# Nanobody mutations at the surface of a DUF2188 domain

A phenylalanine, set in a loop just after a pair of glycines, marked one side of the site examined on the DUF2188 domain-containing protein from Aeromicrobium. Beside it lay strands carrying arginine, glutamate and leucine side chains. The binder was a 122-residue nanobody. All structures and binding outcomes came from computer modelling, and none was measured.

Target sequence: MHDAVPAPSDEVETYPRHGLWHNRLIASDGGFLGTHTTRDEAVAAGRDEARWRRVPHVVREVDGSTQRRILDDA

Starting nanobody: QVQLQESGGGLVQPGGSLRLSCSASGSISSMYAVGWYRQALGKQRELVANIYRNGGTYYIDSVKGRFTISRDNAKNMVYLQMNSLKPEDTAVYFCNAEKFRGTSGGDDIDYWGQGTQVTVSS

Residues were numbered sequentially along each chain, without an antibody numbering scheme. All mutations were in the nanobody, and each mutant was compared with the current lead, initially the starting design.

## Ser104→Thr + Asp108→Pro

In CDR3, Ser104 hydrogen-bonded to target Glu11 and Asp108 formed a salt bridge with target Arg24. The double mutant came out behind in the prediction and could not be placed reliably on the target. Proline lacks both the charge and the backbone NH of aspartate, a plausible cost, although the two mutations were not separated.

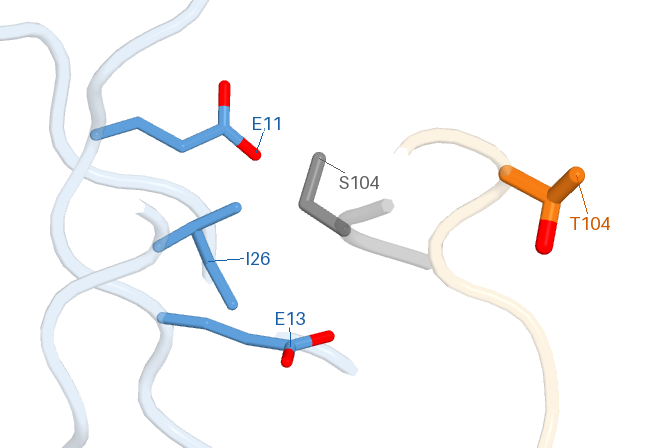
Ser104→Thr, overlaid on the earlier pose near target Glu11, Glu13 and Ile26, with the old side chain gray, the new one orange and target residues blue. Only one of the repeated predictions is pictured each time, with dashes for its possible hydrogen bonds; the description keeps to bonds found in a majority of the models.

## Phe100→Lys

Phe100 in CDR3 rested against target Arg24 and Ile26. With lysine there, the prediction put the mutant behind, and its binding mode was uncertain. A positive charge probably made a poor substitute for a ring lying between an arginine and a hydrophobic side chain.

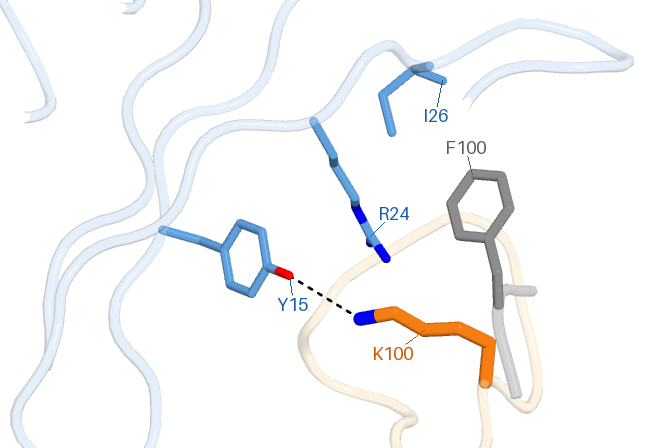
Phe100→Lys with target Tyr15, Arg24 and Ile26.

## Tyr32→Ser

The nanobody's Tyr32, in CDR1, lay against target Arg24 and Gly31. This mutant came out behind in the prediction, without a dependable pose. Serine kept a hydroxyl but was probably too short to cover the same surface.

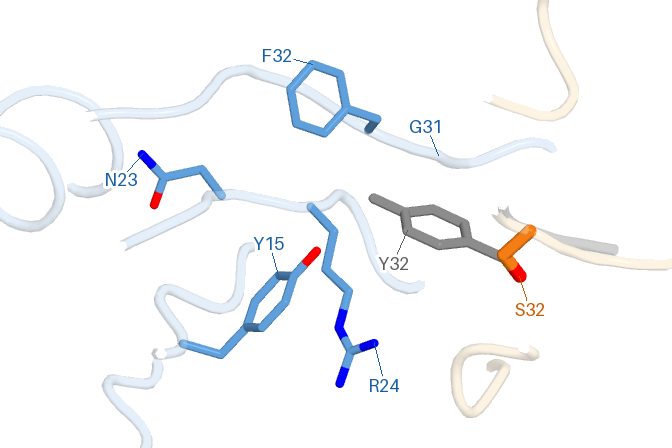
Tyr32→Ser with target Arg24, Gly31 and Phe32.

## Glu98→Tyr + Thr103→Val

Glu98 in CDR3 made salt bridges with target Arg17 and Arg24, while Thr103 only grazed target Ile26. The pair finished behind the current lead in the prediction, and no trustworthy complex emerged. Removing an acid from between the arginines was the likelier cause, but a valine effect could not be excluded.

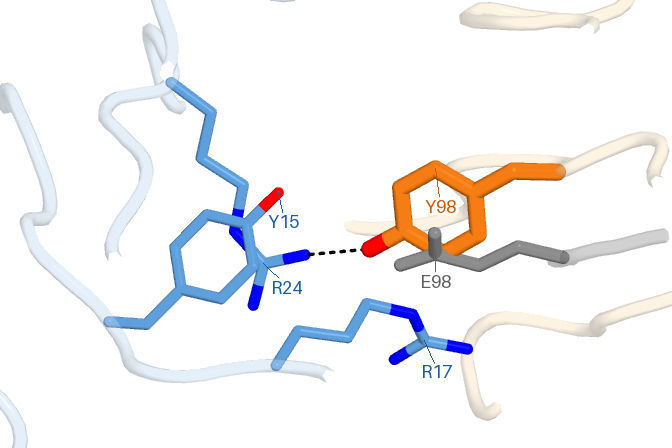
Glu98→Tyr with target Tyr15, Arg17 and Arg24.

## Tyr58→Ala

Tyr58 in CDR2 covered target Leu20 and Thr35. The alanine mutant came out behind in the prediction and had no well-defined placement. A methyl group presumably could not replace the ring's nonpolar contact with the leucine.

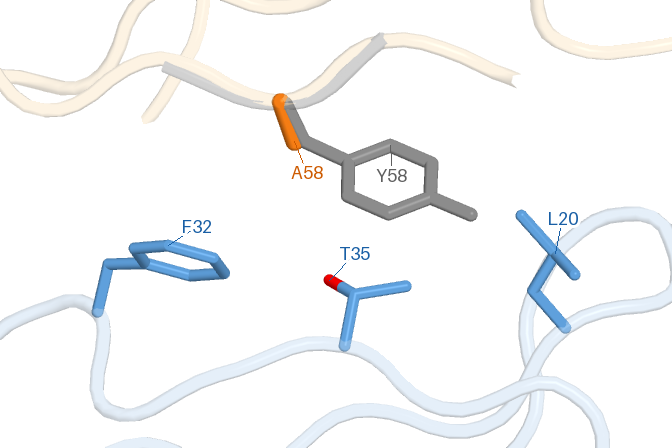
Tyr58→Ala, overlaid on the earlier pose, with target Leu20, Phe32 and Thr35.

## Tyr32→Thr + Tyr52→Trp

Tyr32 contacted target Arg24 and Gly31, and Tyr52 in CDR2 leaned on target Phe32. The prediction left this mutant behind, with its orientation unresolved. Either a gap at position 32 or crowding by the larger ring at position 52 could have been responsible.

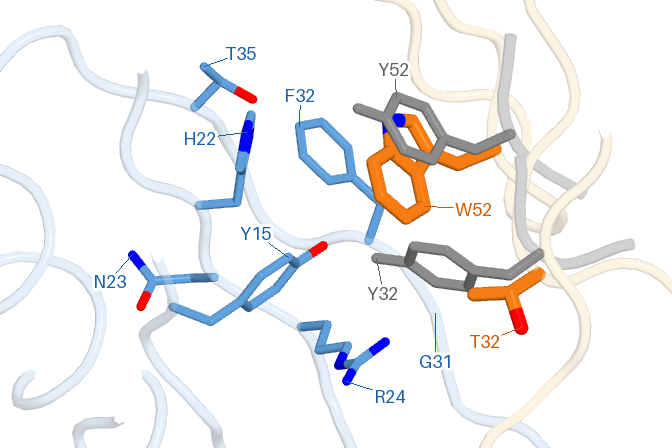
Tyr32→Thr + Tyr52→Trp with target His22, Arg24, Gly31, Phe32 and Thr35.

## Gly106→Ser

Gly106 in CDR3 made only glancing contact with target Arg60. The mutant came out far ahead in the prediction and became the current lead.

Ser106 hydrogen-bonded to the backbone of target Pro16. Nearby, Ser104 gained hydrogen bonds to target Glu13 and Arg60, and the Gly105 backbone gained one to target Arg17. Some contacts were lost: the Arg53 bond to the target Gly30 backbone, the Glu98 salt bridge to target Arg24, and the Phe100 contact with target Ile26. Serine is less flexible than glycine and adds a hydroxyl, so it probably settled the loop against the target strand.

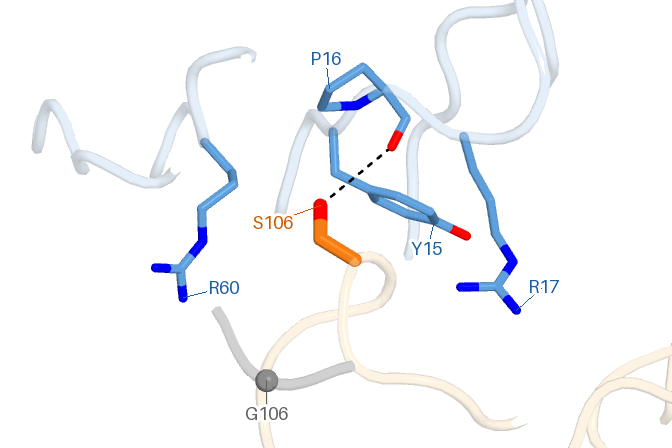
Gly106→Ser, with the old binder overlaid on the new pose, beside target Tyr15, Pro16, Arg17 and Arg60.

## Tyr52→Phe

Tyr52 still lay against target Phe32. Removing its hydroxyl put the mutant far behind in the prediction, with no reliable pose. Because the ring was retained, the result suggested a polar role for the hydroxyl that the ring contact alone did not reveal.

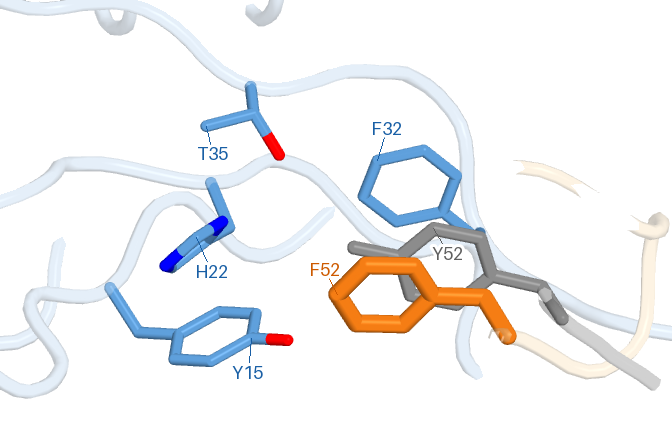
Tyr52→Phe with target Tyr15, His22, Phe32 and Thr35.

## Tyr32→Phe

In the Ser106 lead, Tyr32 touched target Arg24 and Phe32. The mutant came out far behind in the prediction, and its position on the target was uncertain. The contacts did not explain this, since the deleted hydroxyl had no identified hydrogen-bond partner.

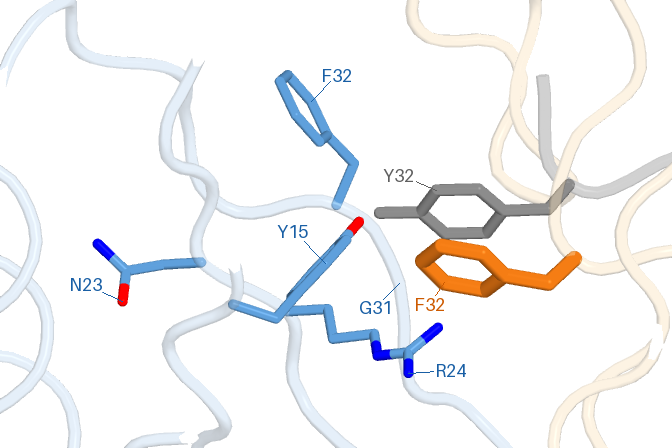
Tyr32→Phe with target Tyr15, Arg24, Gly31 and Phe32.

## Arg53→Lys + Thr57→Ile

Both CDR2 residues were peripheral, Arg53 brushing target Gly30 and Thr57 brushing target Phe32. Together the mutations came out ahead in the prediction, and both were carried forward.

Lys53 had no persistent partner, and Ile57 remained at the fringe of target Phe32. However, Glu98 recovered its salt bridge to target Arg24, and Phe100 again reached target Ile26. The benefit may have come from a small shift in how the nanobody sat, and it could not be assigned to either mutation.

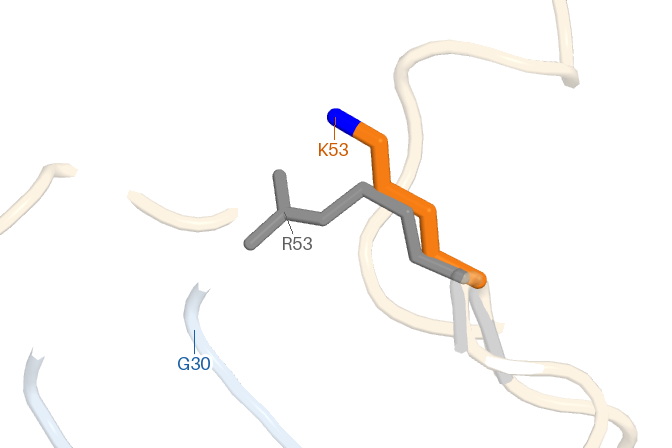
Arg53→Lys with target Gly30.

## Asp110→Thr

Asp110 in CDR3 formed a salt bridge with target Arg17 and both touched and hydrogen-bonded to target His18. Threonine left the mutant far behind in the prediction, lacking a credible pose. A neutral hydroxyl probably could not serve both partners as the carboxylate had.

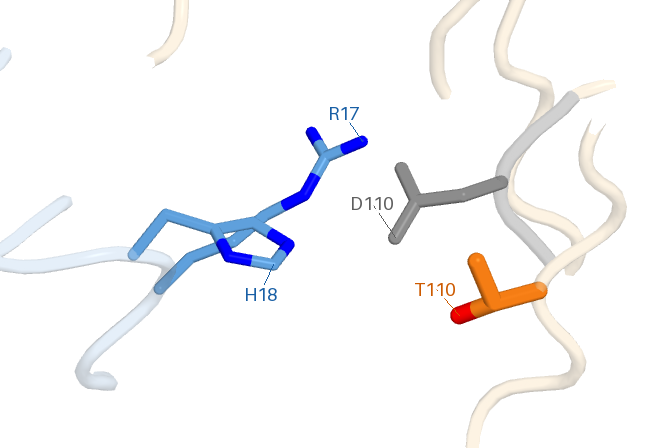
Asp110→Thr with target Arg17 and His18.

## Tyr32→Phe with Lys53 and Ile57 present

Tyr32 now contacted target Arg24, Gly31 and Phe32. In this background the mutant came out about level in the prediction, and tyrosine was kept. The new ring stayed against target Arg24 and Phe32 and touched target Asp29 in place of Gly31. The hydroxyl thus seemed dispensable here, although the contacts did not show why the earlier lead had responded so differently.

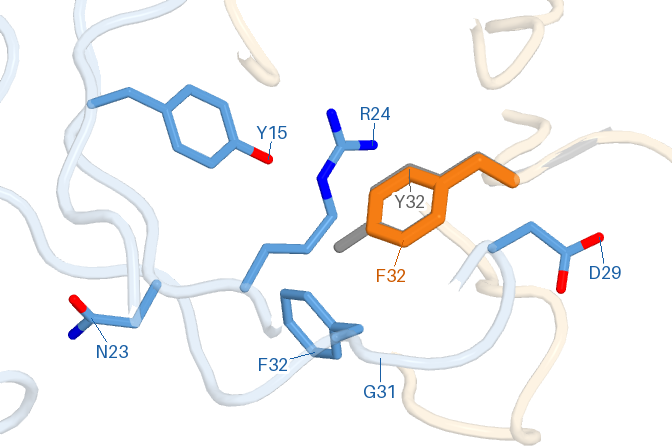
Tyr32→Phe with target Arg24, Asp29, Gly31 and Phe32.

## Tyr32→Ala + Ser104→Asn

Tyr32 bridged target Arg24, Gly31 and Phe32, while Ser104 hydrogen-bonded to target Glu13 and Arg60. The prediction placed the double mutant far behind and gave no dependable complex. Alanine removed the ring, and the longer asparagine may have fitted poorly in the serine's place, but their shares were unknown.

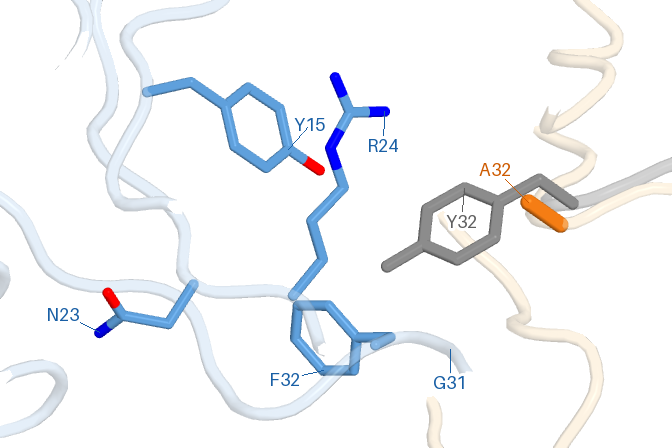
Tyr32→Ala with target Tyr15, Arg24, Gly31 and Phe32.

## Tyr32→Arg + Tyr52→Asp

Both tyrosines contacted target Phe32, and Tyr32 also reached target Arg24 and Gly31. This mutant came out far behind in the prediction, with no settled binding mode. Charged side chains were probably poor neighbors for the target's ring, and the new arginine may also have been repelled by target Arg24.

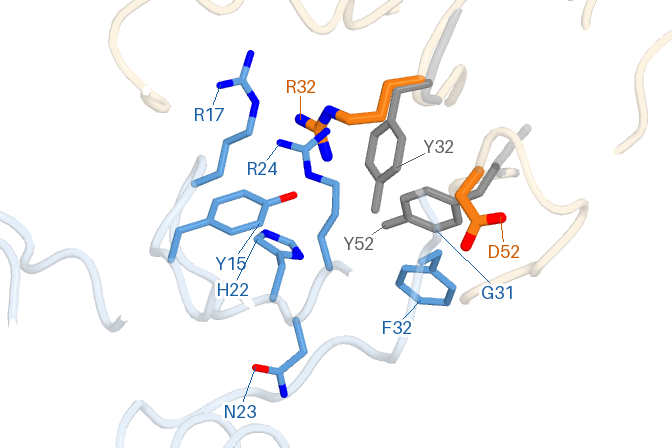
Tyr32→Arg + Tyr52→Asp, overlaid on the earlier pose, with target Arg17, Arg24, Gly31 and Phe32.

## Gly56→Phe

Gly56 in CDR2 was at the margin of target Phe32. The mutant fell far behind in the prediction. Phe56 did lie against the target's ring, but Ser104 lost its hydrogen bonds to target Glu13 and Arg60, and Gly105 lost its backbone bond to target Arg17. The added bulk may have tilted the nanobody, trading CDR3 hydrogen bonds for a local aromatic contact.

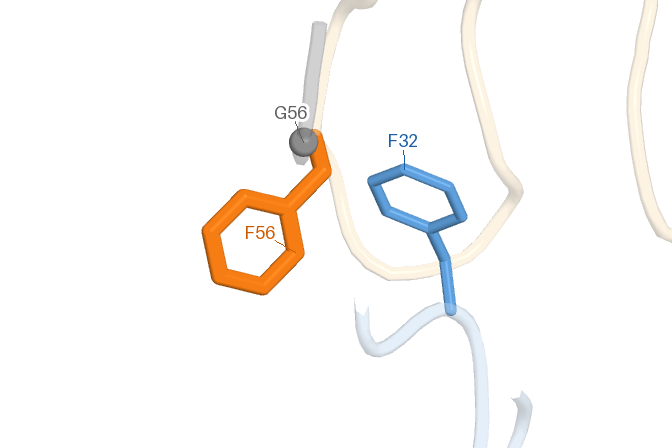
Gly56→Phe with target Phe32.

## Arg101→Thr

Arg101 in CDR3 had no lasting contact with the target. The mutant came out ahead in the prediction and took over as the current lead.

Thr101 was equally uninvolved, but Tyr32 and Lys53 now touched target Asp29, the lysine forming a salt bridge with it. Phe100 lost contact with target Ile26. The effect appeared indirect, perhaps through a change in loop shape or less positive charge near an arginine-rich site.

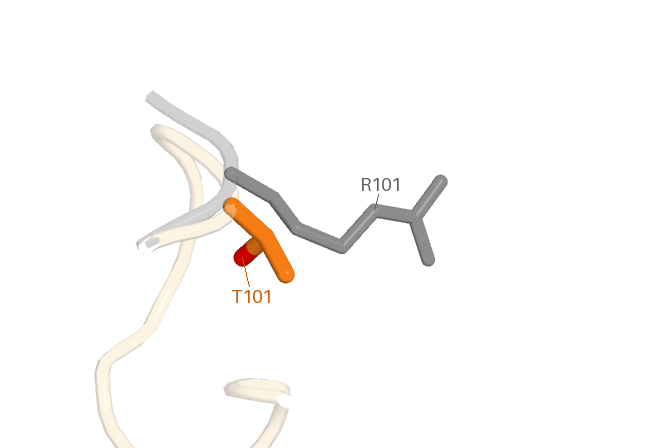
Arg101→Thr, with no target residue close enough to be drawn.

## Asp108→Thr

Asp108 made a salt bridge with target Arg24 and a backbone hydrogen bond to target Arg17. In the prediction, the threonine mutant came out far behind. Thr108 only skimmed those arginines. Tyr32 moved onto target Gly31, and both it and Lys53 lost target Asp29. The carboxylate therefore seemed to anchor more than its immediate surroundings, consistent with the earlier mutant containing Pro108.

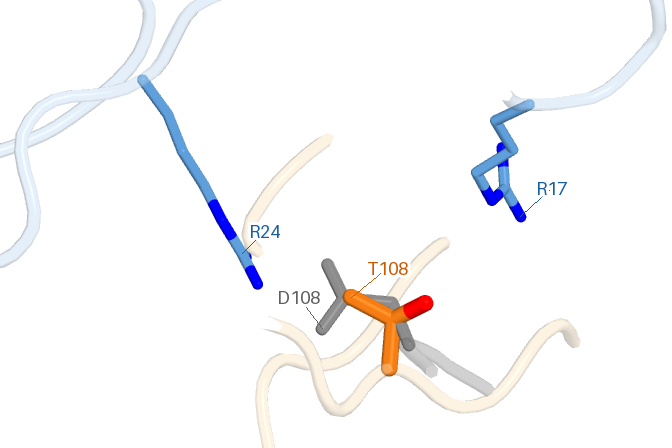
Asp108→Thr with target Arg17 and Arg24.

## Ile109→Val

Ile109 in CDR3 lay just within reach of target Arg17. The prediction showed essentially no change, and isoleucine stayed. Val109 made the same marginal contact, suggesting that the missing carbon contributed little to the interface.

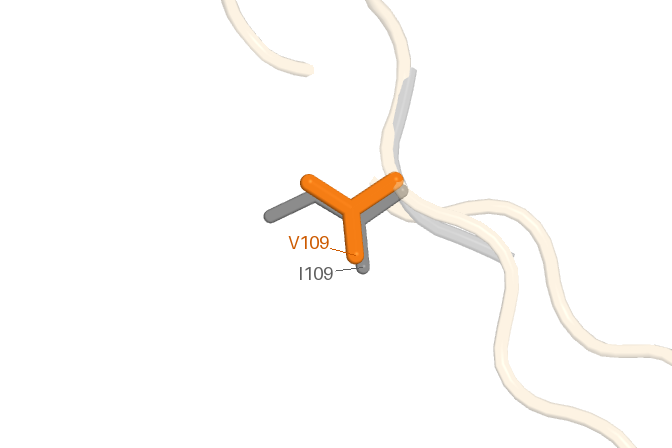
Ile109→Val, with no target residue close enough to be drawn.

## Gly105→Asp

The backbone of Gly105 hydrogen-bonded to target Glu13 and Arg17. The mutant came out behind in the prediction. Asp105 made neither bond and only grazed target Thr66. Tyr32 left target Asp29 and Phe32 for Gly30, Lys53 fitted less closely against target Asp29, and Phe100 picked up target Ile26 and Gly30. An acidic side chain near target Glu13, or the loss of glycine's backbone freedom, probably displaced the loop.

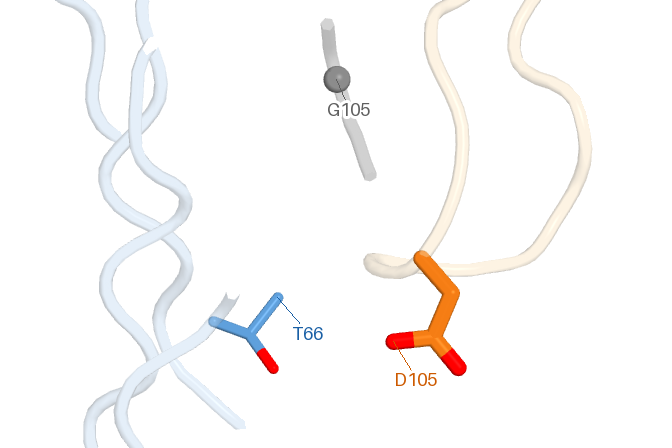
Gly105→Asp, with the old binder overlaid on the new pose, beside target Thr66.

## The resulting design

The best design carried Arg53→Lys + Thr57→Ile + Arg101→Thr + Gly106→Ser. It came out far ahead of the starting nanobody in the prediction, with a confidently modelled interface.

Final nanobody: QVQLQESGGGLVQPGGSLRLSCSASGSISSMYAVGWYRQALGKQRELVANIYKNGGIYYIDSVKGRFTISRDNAKNMVYLQMNSLKPEDTAVYFCNAEKFTGTSGSDDIDYWGQGTQVTVSS

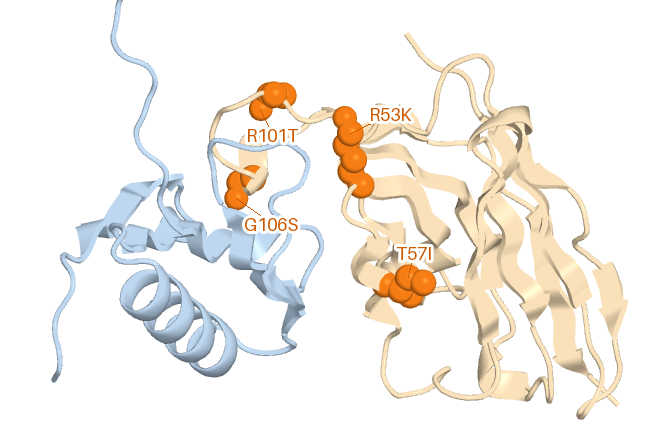
The whole final complex, with the target pale blue, the nanobody pale orange and the side chains that differ from the start as orange spheres.

## What the predictions favored at this site

The predictions favored acidic CDR3 residues facing the target's arginines. In the final model, Glu98 and Asp110 paired with target Arg17, Asp108 with target Arg24, and Asp107 with target Arg60. Neutral threonine at position 108 or 110 carried a large predicted cost.

They also favored small residues at nanobody positions 104 to 106. The Ser-Gly-Ser segment hydrogen-bonded to target Glu13, Pro16, Arg17 and Arg60, and introducing Ser106 was the largest predicted gain.

Aromatic side chains were preferred at nanobody positions 32, 52, 58 and 100. Tyr32 and Phe100 covered target Arg24 and the adjoining loop, and Tyr58 covered target Leu20. Tyr52 met target Phe32 and, in the final model, hydrogen-bonded to target Thr35, a possible reason its hydroxyl mattered. Tyrosine was the safer choice at position 32, where phenylalanine was tolerated in only one background. Lys53 paired with target Asp29, and framework Tyr37, Leu47 and Trp112, never mutated, lay against target His18 or Leu20.

The predictions argued against shrinking or charging those aromatic residues, removing the tested CDR3 acids, putting an acid at position 105, or adding a bulky ring at position 56, where a new contact came at the expense of the CDR3 hydrogen bonds.